The target was a DUF504 domain-containing protein from Thermoprotei.

Target sequence: MTRKTILGILKEIRYSQVKNKYRIYIKDRMISQGVKVISGEEIAGITQLDQILLVDGTIIPVHRVLRIEADGKVLIDRSTSPGRR

Starting antibody Fv, with heavy (H:) and light (L:) chains each numbered sequentially: VH: EVQLVESGGGLVQPGGSLRLSCAASGFTISFKSMTWVRQAPGKGLEWVSVIYIAGGTYYADSVKGRFTISRHNSKNTLFLQMNSLRAEDTAVYYCARGSAPFILPVWGQGTTVTVSS VL: DIQMTQSPSSLSASVGDRVTITCRASQSISTNLNWYQQKPGKAPKLLIFAANLLYTGAPSRFSGSGSGTDFTLTISSLQPEDFATYYCQQDGSSKSTTFGQGTKLEIK

In silico complex, binder last:
């Protein structure tokens, strides 16, 4: 079985017809231990440097993604696994 | 500073119509999902409607077919068109900016709609 | 529709008390549960999202726990400004959201 990566899932979301079903949890560097949540609809693209480009122009490195859900179902969650990117 | 300011509430008879506005400042309304939530006097919060970034809309069953959420991007303003109003629609109406989309960190202060003969 | 039931409907407590408010969902919502505080005449404020994540600027005396159907909000040591009404909200669907009926916390 092929294991999906965070980057692989983000690329799938980019081309999805149902982007609004996706929720992405992101480590917030502005706040110690803070977490930010975005919708798949906010993703405008993925750069060649493995960065998420949001529709408002914000750029977020992919390594800050902690968890991705689709319509409430967890697809990947590295917040419970220490030391993983 | 991020702000949401509702307006357009008032007194209306059953069967009437009102259009609520929510003016956004400090962010671009078309880059976020936007939500209406209402609260009847002395009661709890009730979700009304959402509009997504791509323009998809959803409504609570209690308002479906009577209320229409929309936005005007150049005015940075969200709207709620309310038709066929009923006494049970009497409430304070809040607009809220969503994250994912129903986490609601930003709220306006509300506008009051009273439906009474 | 997912129904959200809060307990208790109201409670009285003293400054310094530890308070627990519960919320039950009619079906599993994983950790898709948020908590809001509302004072009379004011808009709600987000306290907790994703069951246990503290929202920016919310006091650290607030904490959330639970998954599936049973969730709790805990205030570790009540302050005078914490007397308010608290709402849980499920957000596990892209098509709708539901609030609990509220829990009013009053000064004893």
């Amino acid at each position: 079985m092929t294991r999906k990566t965070i980057l692989g899932i983000l690329k799938e979301i980019r081309y999805s017809q149902v982007k609004n079903k996706y929720r992405i949890y992101i480590k917030d560097r502005m706040i110690s231990q803070g977490v930010k949540v975005i919708s798949g609809e906010e993703i405008a693209g993925i750069t060649q440097l493995d960065q998420i480009l949001l529709v408002d122009g914000t750029i977020i490195p992919v390594h800050r993604v902690l968890r991705i859900e689709a319509d409430g179902k967890v697809l990947i969650d590295r917040s419970t696994s220490p030391g993983r990117r | 500073e991020v702000q949401l300011v509702e307006s357009g509430g008032g007194l209306v008879q059953p069967g009437g119509s009102l259009r609520l506005s929510c003016a956004a400042s400090g962010f671009t309304i078309s880059f976020k999902s936007m939500t209406w939530v209402r609260q009847a006097p002395g009661k709890g919060l009730e979700w009304v409607s959402v509009i997504y970034i791509a323009g998809g809309t959803y409504y609570a069953d209690s308002v479906k077919g009577r209320f229409t959420i929309s936005r005007h991007n150049s005015k940075n303003t969200l709207f709620l068109q309310m038709n066929s109003l009923r006494a049970e629609d009497t409430a304070v109406y809040y607009c809220a900016r969503g994250s994912a989309p129903f986490i609601l960190p930003v709220w306006g202060q509300g506008t009051t709609v009273t439906v009474s003969s | 529709d997912i129904q959200m039931t809060q307990s208790p409907s109201s409670l009285s407590a003293s400054v310094g008390d530890r308070v627990t408010i519960t919320c039950r969902a009619s079906q599993s919502i994983s950790t898709n549960l948020n908590w809001y505080q509302q004072k009379p005449g004011k808009a709600p404020k987000l306290l907790i999202f994703a069951a246990n994540l503290l929202y920016t600027g919310a006091p650290s005396r607030f904490s959330g726990s639970g998954s599936g159907t049973d969730f709790t909000l805990t205030i570790s040591s009540l302050q005078p400004e914490d007397f308010a009404t608290y709402y849980c909200q499920q957000d596990g669907s892209s098509k709708s959201t539901t609030f609990g009926q509220g829990t009013k916390l009053e000064i004893k």

Every structure and outcome here was a computed prediction, and no binding was measured in an assay.

The first mutant carried L:N32Q and L:Y55N, and its predicted binding was improved. In CDR-L1, L:Asn32 had hydrogen-bonded to the target's Arg23 (target residues take no prefix), whereas the longer glutamine rested against it. Position L:55 had no lasting contact either way, and hydrogen bonds to Arg67 and Asp71 disappeared elsewhere, so the contacts did not explain the gain. Both replacements were kept.

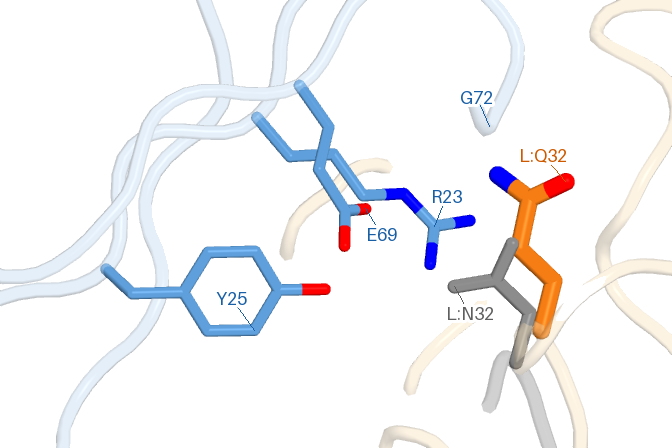
L:N32Q is shown with Arg23, Tyr25, Glu69 and Gly72, the old side chain in gray, the new one in orange and the target's residues in blue. Dashes in these pictures mark polar contacts in a single prediction; the description keeps to bonds found in a majority of the models.

With H:I53L, H:A54Y, L:Q32Y and L:S94T added, predicted affinity rose. L:Tyr32 still lay against Arg23 but also reached Glu69 and the backbone of Gly72, hydrogen-bonding to both. Tyrosine suits such a spot, offering a flat face to arginine and a hydroxyl to polar neighbours.

In CDR-H2, H:Tyr54 leaned on Glu41 and bonded to its backbone, where alanine had only grazed the residue. H:Leu53 stayed against Glu41 and Glu42, though without isoleucine's backbone hydrogen bond. In CDR-L3, L:Thr94 settled against Asn20 and Lys21. The tyrosines plausibly helped, but all four replacements arrived together, and together they formed the best design so far.

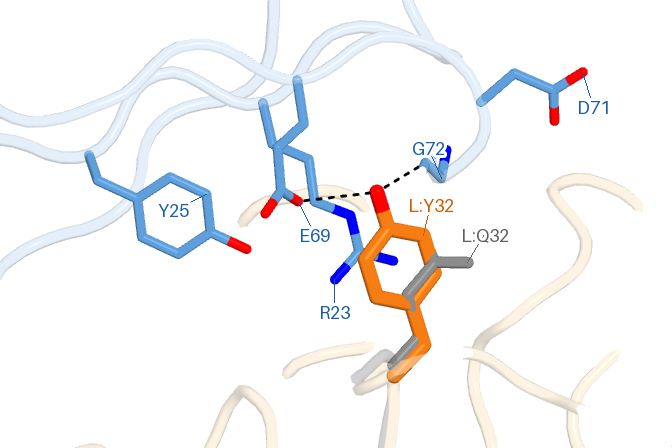
L:Q32Y is shown with Arg23, Tyr25, Glu69, Asp71 and Gly72.

Next came H:F31S with H:Y54K, and the modelled interaction got weaker. H:Phe31, in CDR-H1, had covered Val55 and Asp56 on a target loop, while the small serine reached only Asp56. Lysine might seem a natural partner for Glu41, yet it hardly met it, and the tyrosine's hydrogen bond was gone. Losing aromatic surface was a likely cost.

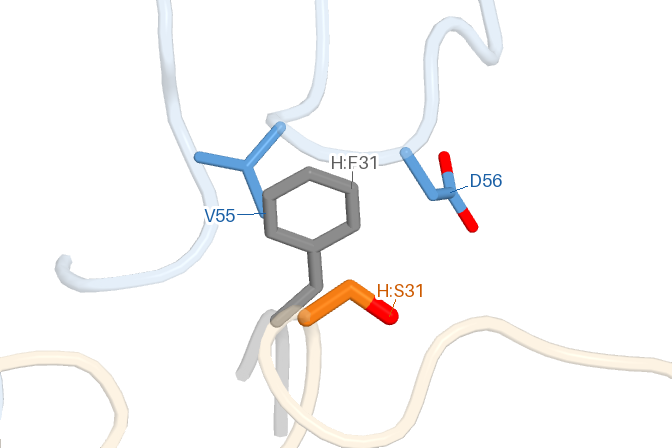
H:F31S is shown beside Val55 and Asp56.

Pairing H:Y54D with H:A100L also reduced predicted binding. The aspartate put a negative charge near Glu41, where repulsion would be expected. In CDR-H3, H:Ala100 had nestled against Arg23 and Val37, but leucine lay on Ser39 instead, perhaps too large for the original niche.

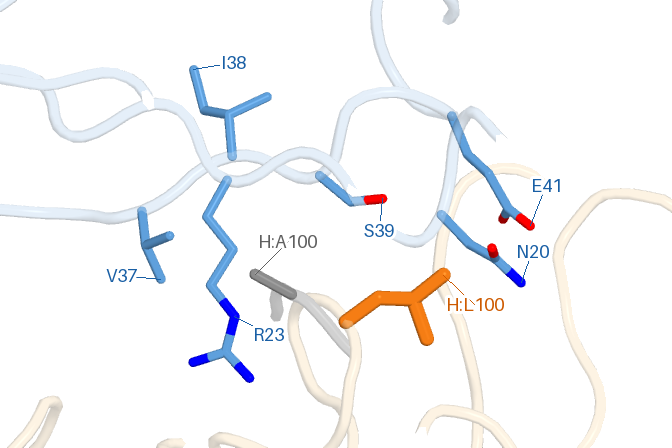
H:A100L is shown among Asn20, Arg23, Val37, Ile38 and Ser39.

For the mutant combining H:I103L, L:Y32W, L:F49K and L:D91K, predicted affinity was far lower. The antibody sat differently on the target. L:Trp32 left Glu69 and Gly72 for Asn20 and the Val37 to Ser39 stretch, while remaining against Arg23. L:Lys91 paired with Glu42, giving up the aspartate's salt bridge to Arg23.

The framework residue L:Phe49 had covered Tyr25, Val35 and Val37, a hydrophobic patch poorly suited to lysine, which bonded only to the Val35 backbone. H:Leu103 lost even isoleucine's faint contacts. New contacts evidently did not make up for the old arrangement.

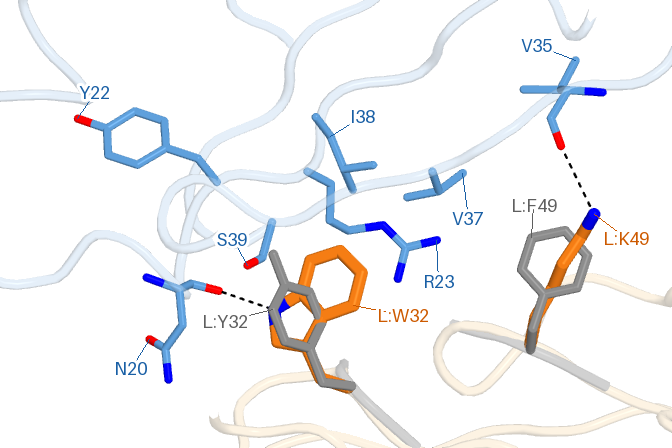
L:Y32W and L:F49K are shown with Asn20, Arg23, Val35, Val37 and Ser39, the earlier binder laid onto the mutant's pose.

Predicted affinity fell sharply with H:F31R, L:L53N, L:T56N and L:D91S. H:Arg31 stayed on Val55 and bonded to its backbone, but formed no salt bridge with Asp56. In CDR-L2, the polar L:Asn53 scarcely reached Tyr25 and Val35, which leucine had covered, while L:Asn56 picked up Ile31. L:Ser91 kept the backbone hydrogen bond to Arg23 without the salt bridge. Lost hydrophobic contact may have mattered, though no single replacement could be blamed.

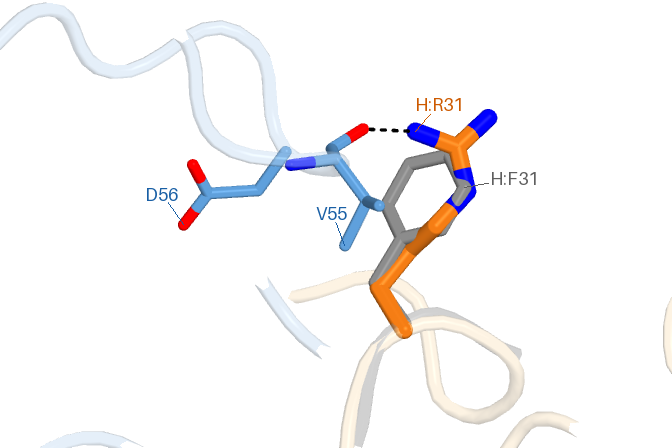
H:F31R is shown next to Val55 and Asp56.

H:F31R appeared again, now with H:I103L, L:S30T and L:F49Y, and predicted binding was greatly reduced. This mutant could not be placed reliably on the target, so there were no new contacts to read. It had altered both phenylalanines that covered target valines, which offered a possible explanation.

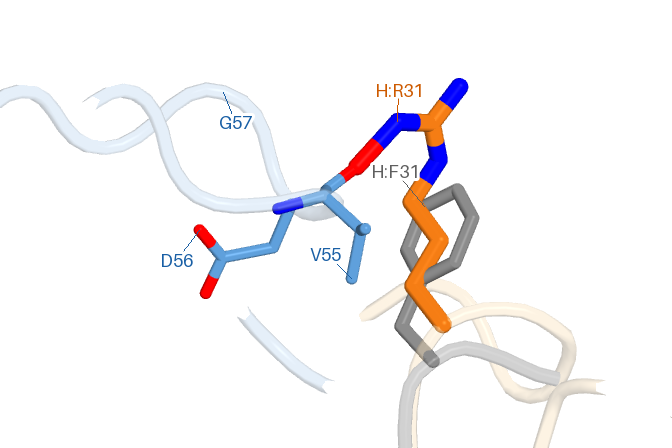
H:F31R is shown with Val55, Asp56 and Gly57.

The combination of H:F31L, H:Y52W, L:L53V and L:D91N made the modelled interaction much weaker. H:Leu31 retained Val55 and Asp56, and H:Trp52 retained Asn20 and Glu41. However, the shorter L:Val53 no longer reached Tyr25, and L:Asn91 could not form the salt bridge to Arg23. Nearby in CDR-H2, H:Leu53 gained a backbone bond to Glu41 but let go of Glu42, and H:Tyr54 lost its hydrogen bond. Several modest losses may have added up.

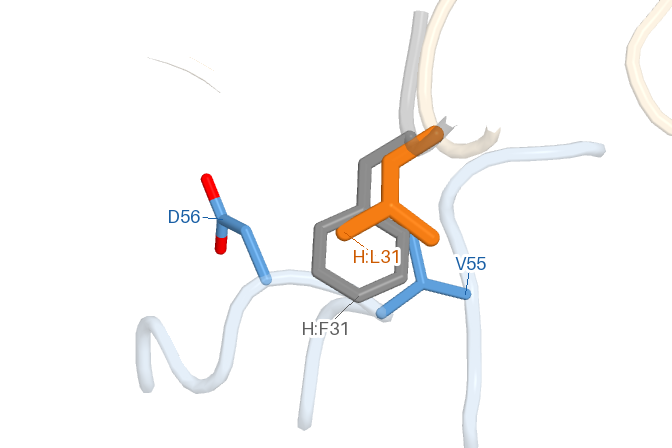
H:F31L is shown against Val55 and Asp56.

With H:L53R and H:F102N, predicted affinity was lower. The arginine touched Glu41 and Val55 but left Glu42, and made no salt bridge despite its acidic surroundings. CDR-H2 gained backbone hydrogen bonds to Glu41, while H:Tyr54 lost its side-chain bond and L:Asp91 its backbone bond to Arg23. Position H:102 had no persistent target contact before or after, so any effect there was probably indirect, perhaps through loop shape.

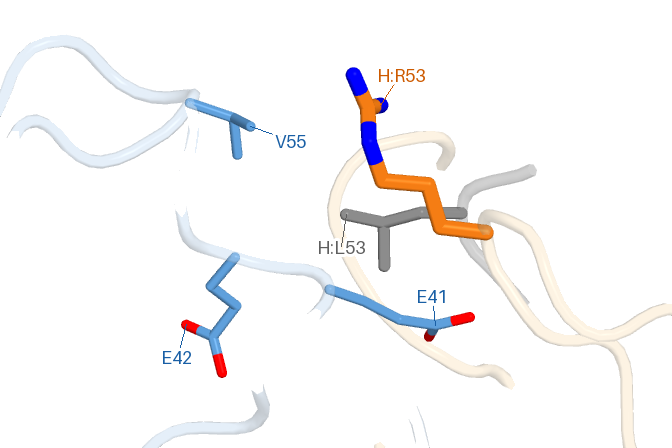
H:L53R is shown with Glu41, Glu42 and Val55.

Another mutant brought together H:F31L, H:L53Y, H:Y54F and L:Y32F, and predicted affinity dropped steeply. No trustworthy binding arrangement emerged. Phenylalanine lacks the hydroxyl with which H:Tyr54 and L:Tyr32 had made their hydrogen bonds, a plausible cost, although the other two replacements could equally have contributed.

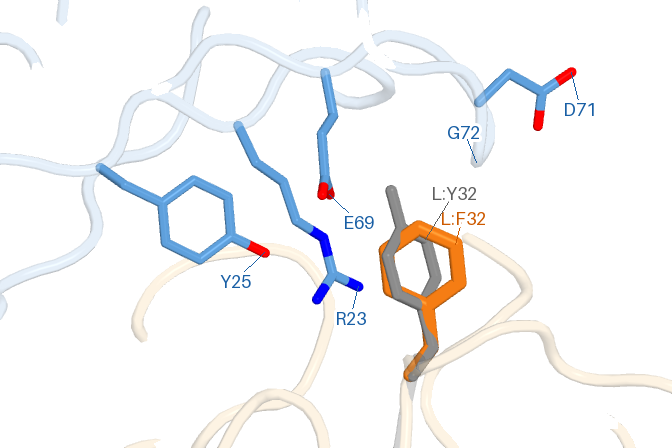
L:Y32F is shown with Arg23, Tyr25, Glu69, Asp71 and Gly72, the mutant laid onto the earlier design's pose.

After H:K32R, H:Y52S, H:L53I and L:T94Y, predicted binding was essentially unchanged. H:Arg32 traded the lysine's salt bridge with Glu42 for one with Asp56. H:Ser52 hydrogen-bonded to Glu41 in place of the tyrosine's contact with Asn20 and Glu41, and H:Ile53 restored the backbone bond to Glu41. L:Tyr94 lay on Val18 and Asn20, leaving Lys21. Elsewhere, H:Tyr54 lost its hydrogen bond and L:Ala50 slipped off Tyr25. Gains and losses apparently balanced, and these replacements were not kept.

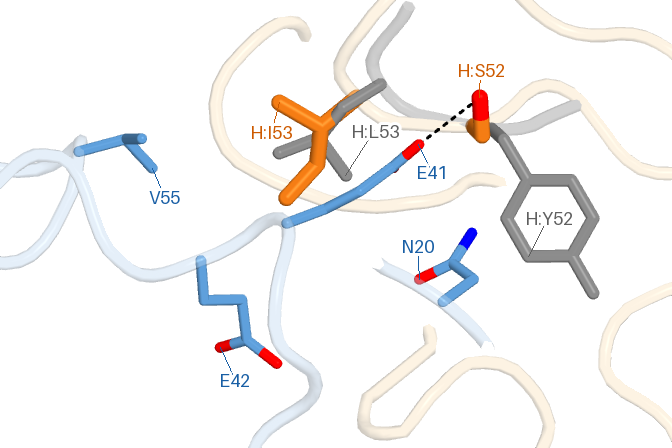
H:L53I and H:Y52S are shown with Asn20, Glu41, Glu42 and Val55.

When L:S30T and L:D91S were made together, the modelled interaction got stronger. L:Thr30 only brushed Gly72, as serine had. L:Ser91 kept the backbone hydrogen bond to Arg23 and replaced the salt bridge with a side-chain hydrogen bond. Meanwhile H:Pro101 closed against Asn20, H:Ile103 met Arg23, and H:Leu53 gained a backbone bond to Glu41.

A small neutral residue may have let CDR-H3 settle closer. Yet each replacement had already appeared in a much poorer mutant, and there L:Ser91 had lacked the side-chain bond, so context seemed to matter. This became the best design so far.

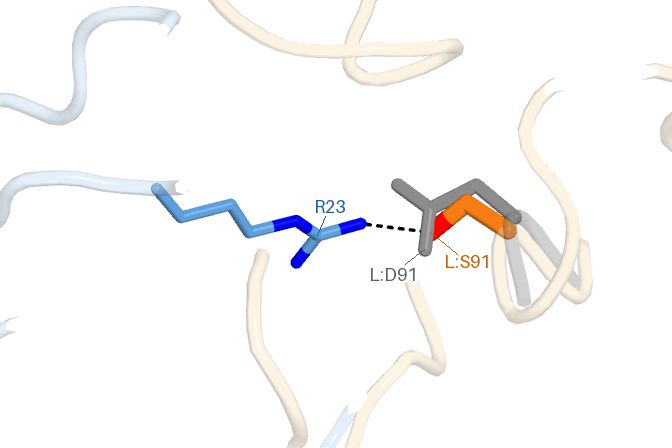
L:D91S is shown beside Arg23.

On that background, H:Y52R with L:T94W left predicted affinity far lower. H:Arg52 did form a salt bridge with Glu41, but gave up the tyrosine's contact with Asn20, and L:Trp94 touched Asn20 without Lys21. Although H:Ala100 gained a backbone bond to Arg23, the backbone bonds from H:Leu53 to Glu41 and from H:Ser99 to Ser39 vanished, and H:Lys32 sat less closely on Glu42. The new charge pair seemingly could not offset the disturbed fit.

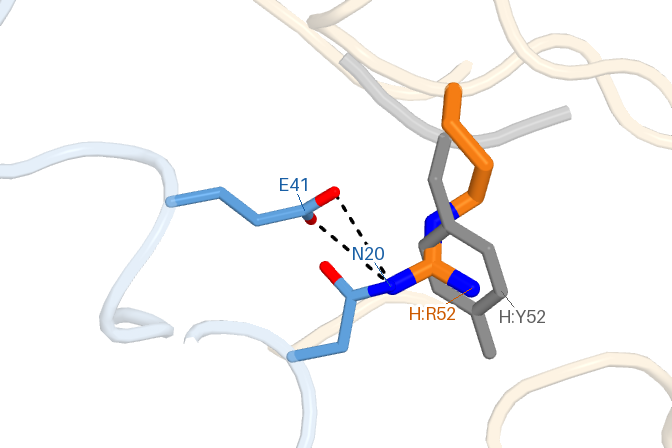
H:Y52R is shown with Asn20 and Glu41.

The set H:L53F, L:F49Y, L:L53T and L:S91G brought a large fall in predicted affinity. The mutant's position on the target was too uncertain to interpret. Chemically, it put a bulky ring by Glu41 and Glu42, made the cover over Tyr25, Val35 and Val37 more polar, and removed the hydroxyl that had bonded to Arg23. Any of these might have been responsible.

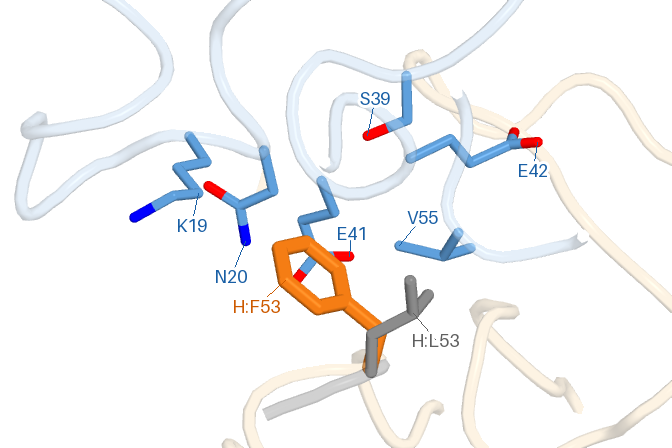
H:L53F is shown with Asn20, Ser39, Glu41, Glu42 and Val55, the mutant laid onto the earlier design's pose.

With H:S99E and L:S91N, predicted binding was reduced. H:Ser99 had bonded backbone to backbone with Ser39, whereas glutamate lost that link and brought its charge near Glu42. L:Asn91 held Arg23 through the backbone alone. H:Ala100 and H:Ile103 came away from Arg23, and H:Pro101 from Asn20, suggesting that CDR-H3 had loosened.

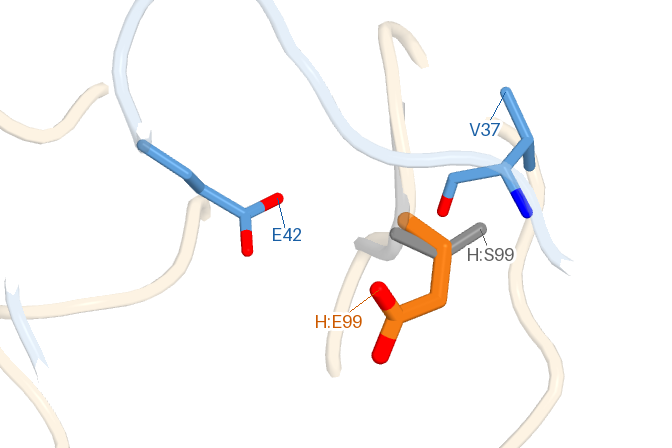
H:S99E is shown with Val37 and Glu42.

The best design overall was therefore the one completed by L:S30T and L:D91S, which also carried H:I53L, H:A54Y, L:N32Y, L:Y55N and L:S94T. Its predicted affinity was far higher than at the start, and its interface was modelled with confidence.

Final sequence: VH: EVQLVESGGGLVQPGGSLRLSCAASGFTISFKSMTWVRQAPGKGLEWVSVIYLYGGTYYADSVKGRFTISRHNSKNTLFLQMNSLRAEDTAVYYCARGSAPFILPVWGQGTTVTVSS VL: DIQMTQSPSSLSASVGDRVTITCRASQSITTYLNWYQQKPGKAPKLLIFAANLLNTGAPSRFSGSGSGTDFTLTISSLQPEDFATYYCQQSGSTKSTTFGQGTKLEIK

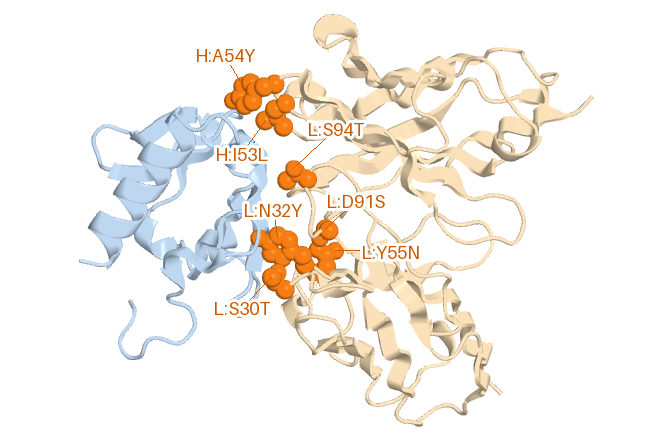
The whole final complex is shown with the target in pale blue, the binder in pale orange and the side chains that differ from the start as orange spheres.

So what did this target want? Since replacements always came in groups, the lessons remained inferences. Around Arg23, the predictions favored tyrosine at L:32, reaching on to Glu69 and Gly72, a small hydrogen-bonding serine at L:91, and a close-fitting CDR-H3 with H:Ser99, H:Ala100, H:Pro101 and H:Ile103. They favored hydrophobic L:Phe49 and L:Leu53 over Tyr25, Val35 and Val37, and H:Phe31 over Val55 and Asp56.

At the helix bearing Glu41 and Glu42, they favored a basic residue at H:32, leucine or isoleucine at H:53 and tyrosine at H:54. Tyrosine at H:52 and threonine at L:94 covered Asn20, with some room for alternatives. The predictions argued against acidic side chains at H:54 or H:99, polar ones over the hydrophobic patch, extra bulk at H:100, and giving up a snug contact merely to place a positive charge near a glutamate.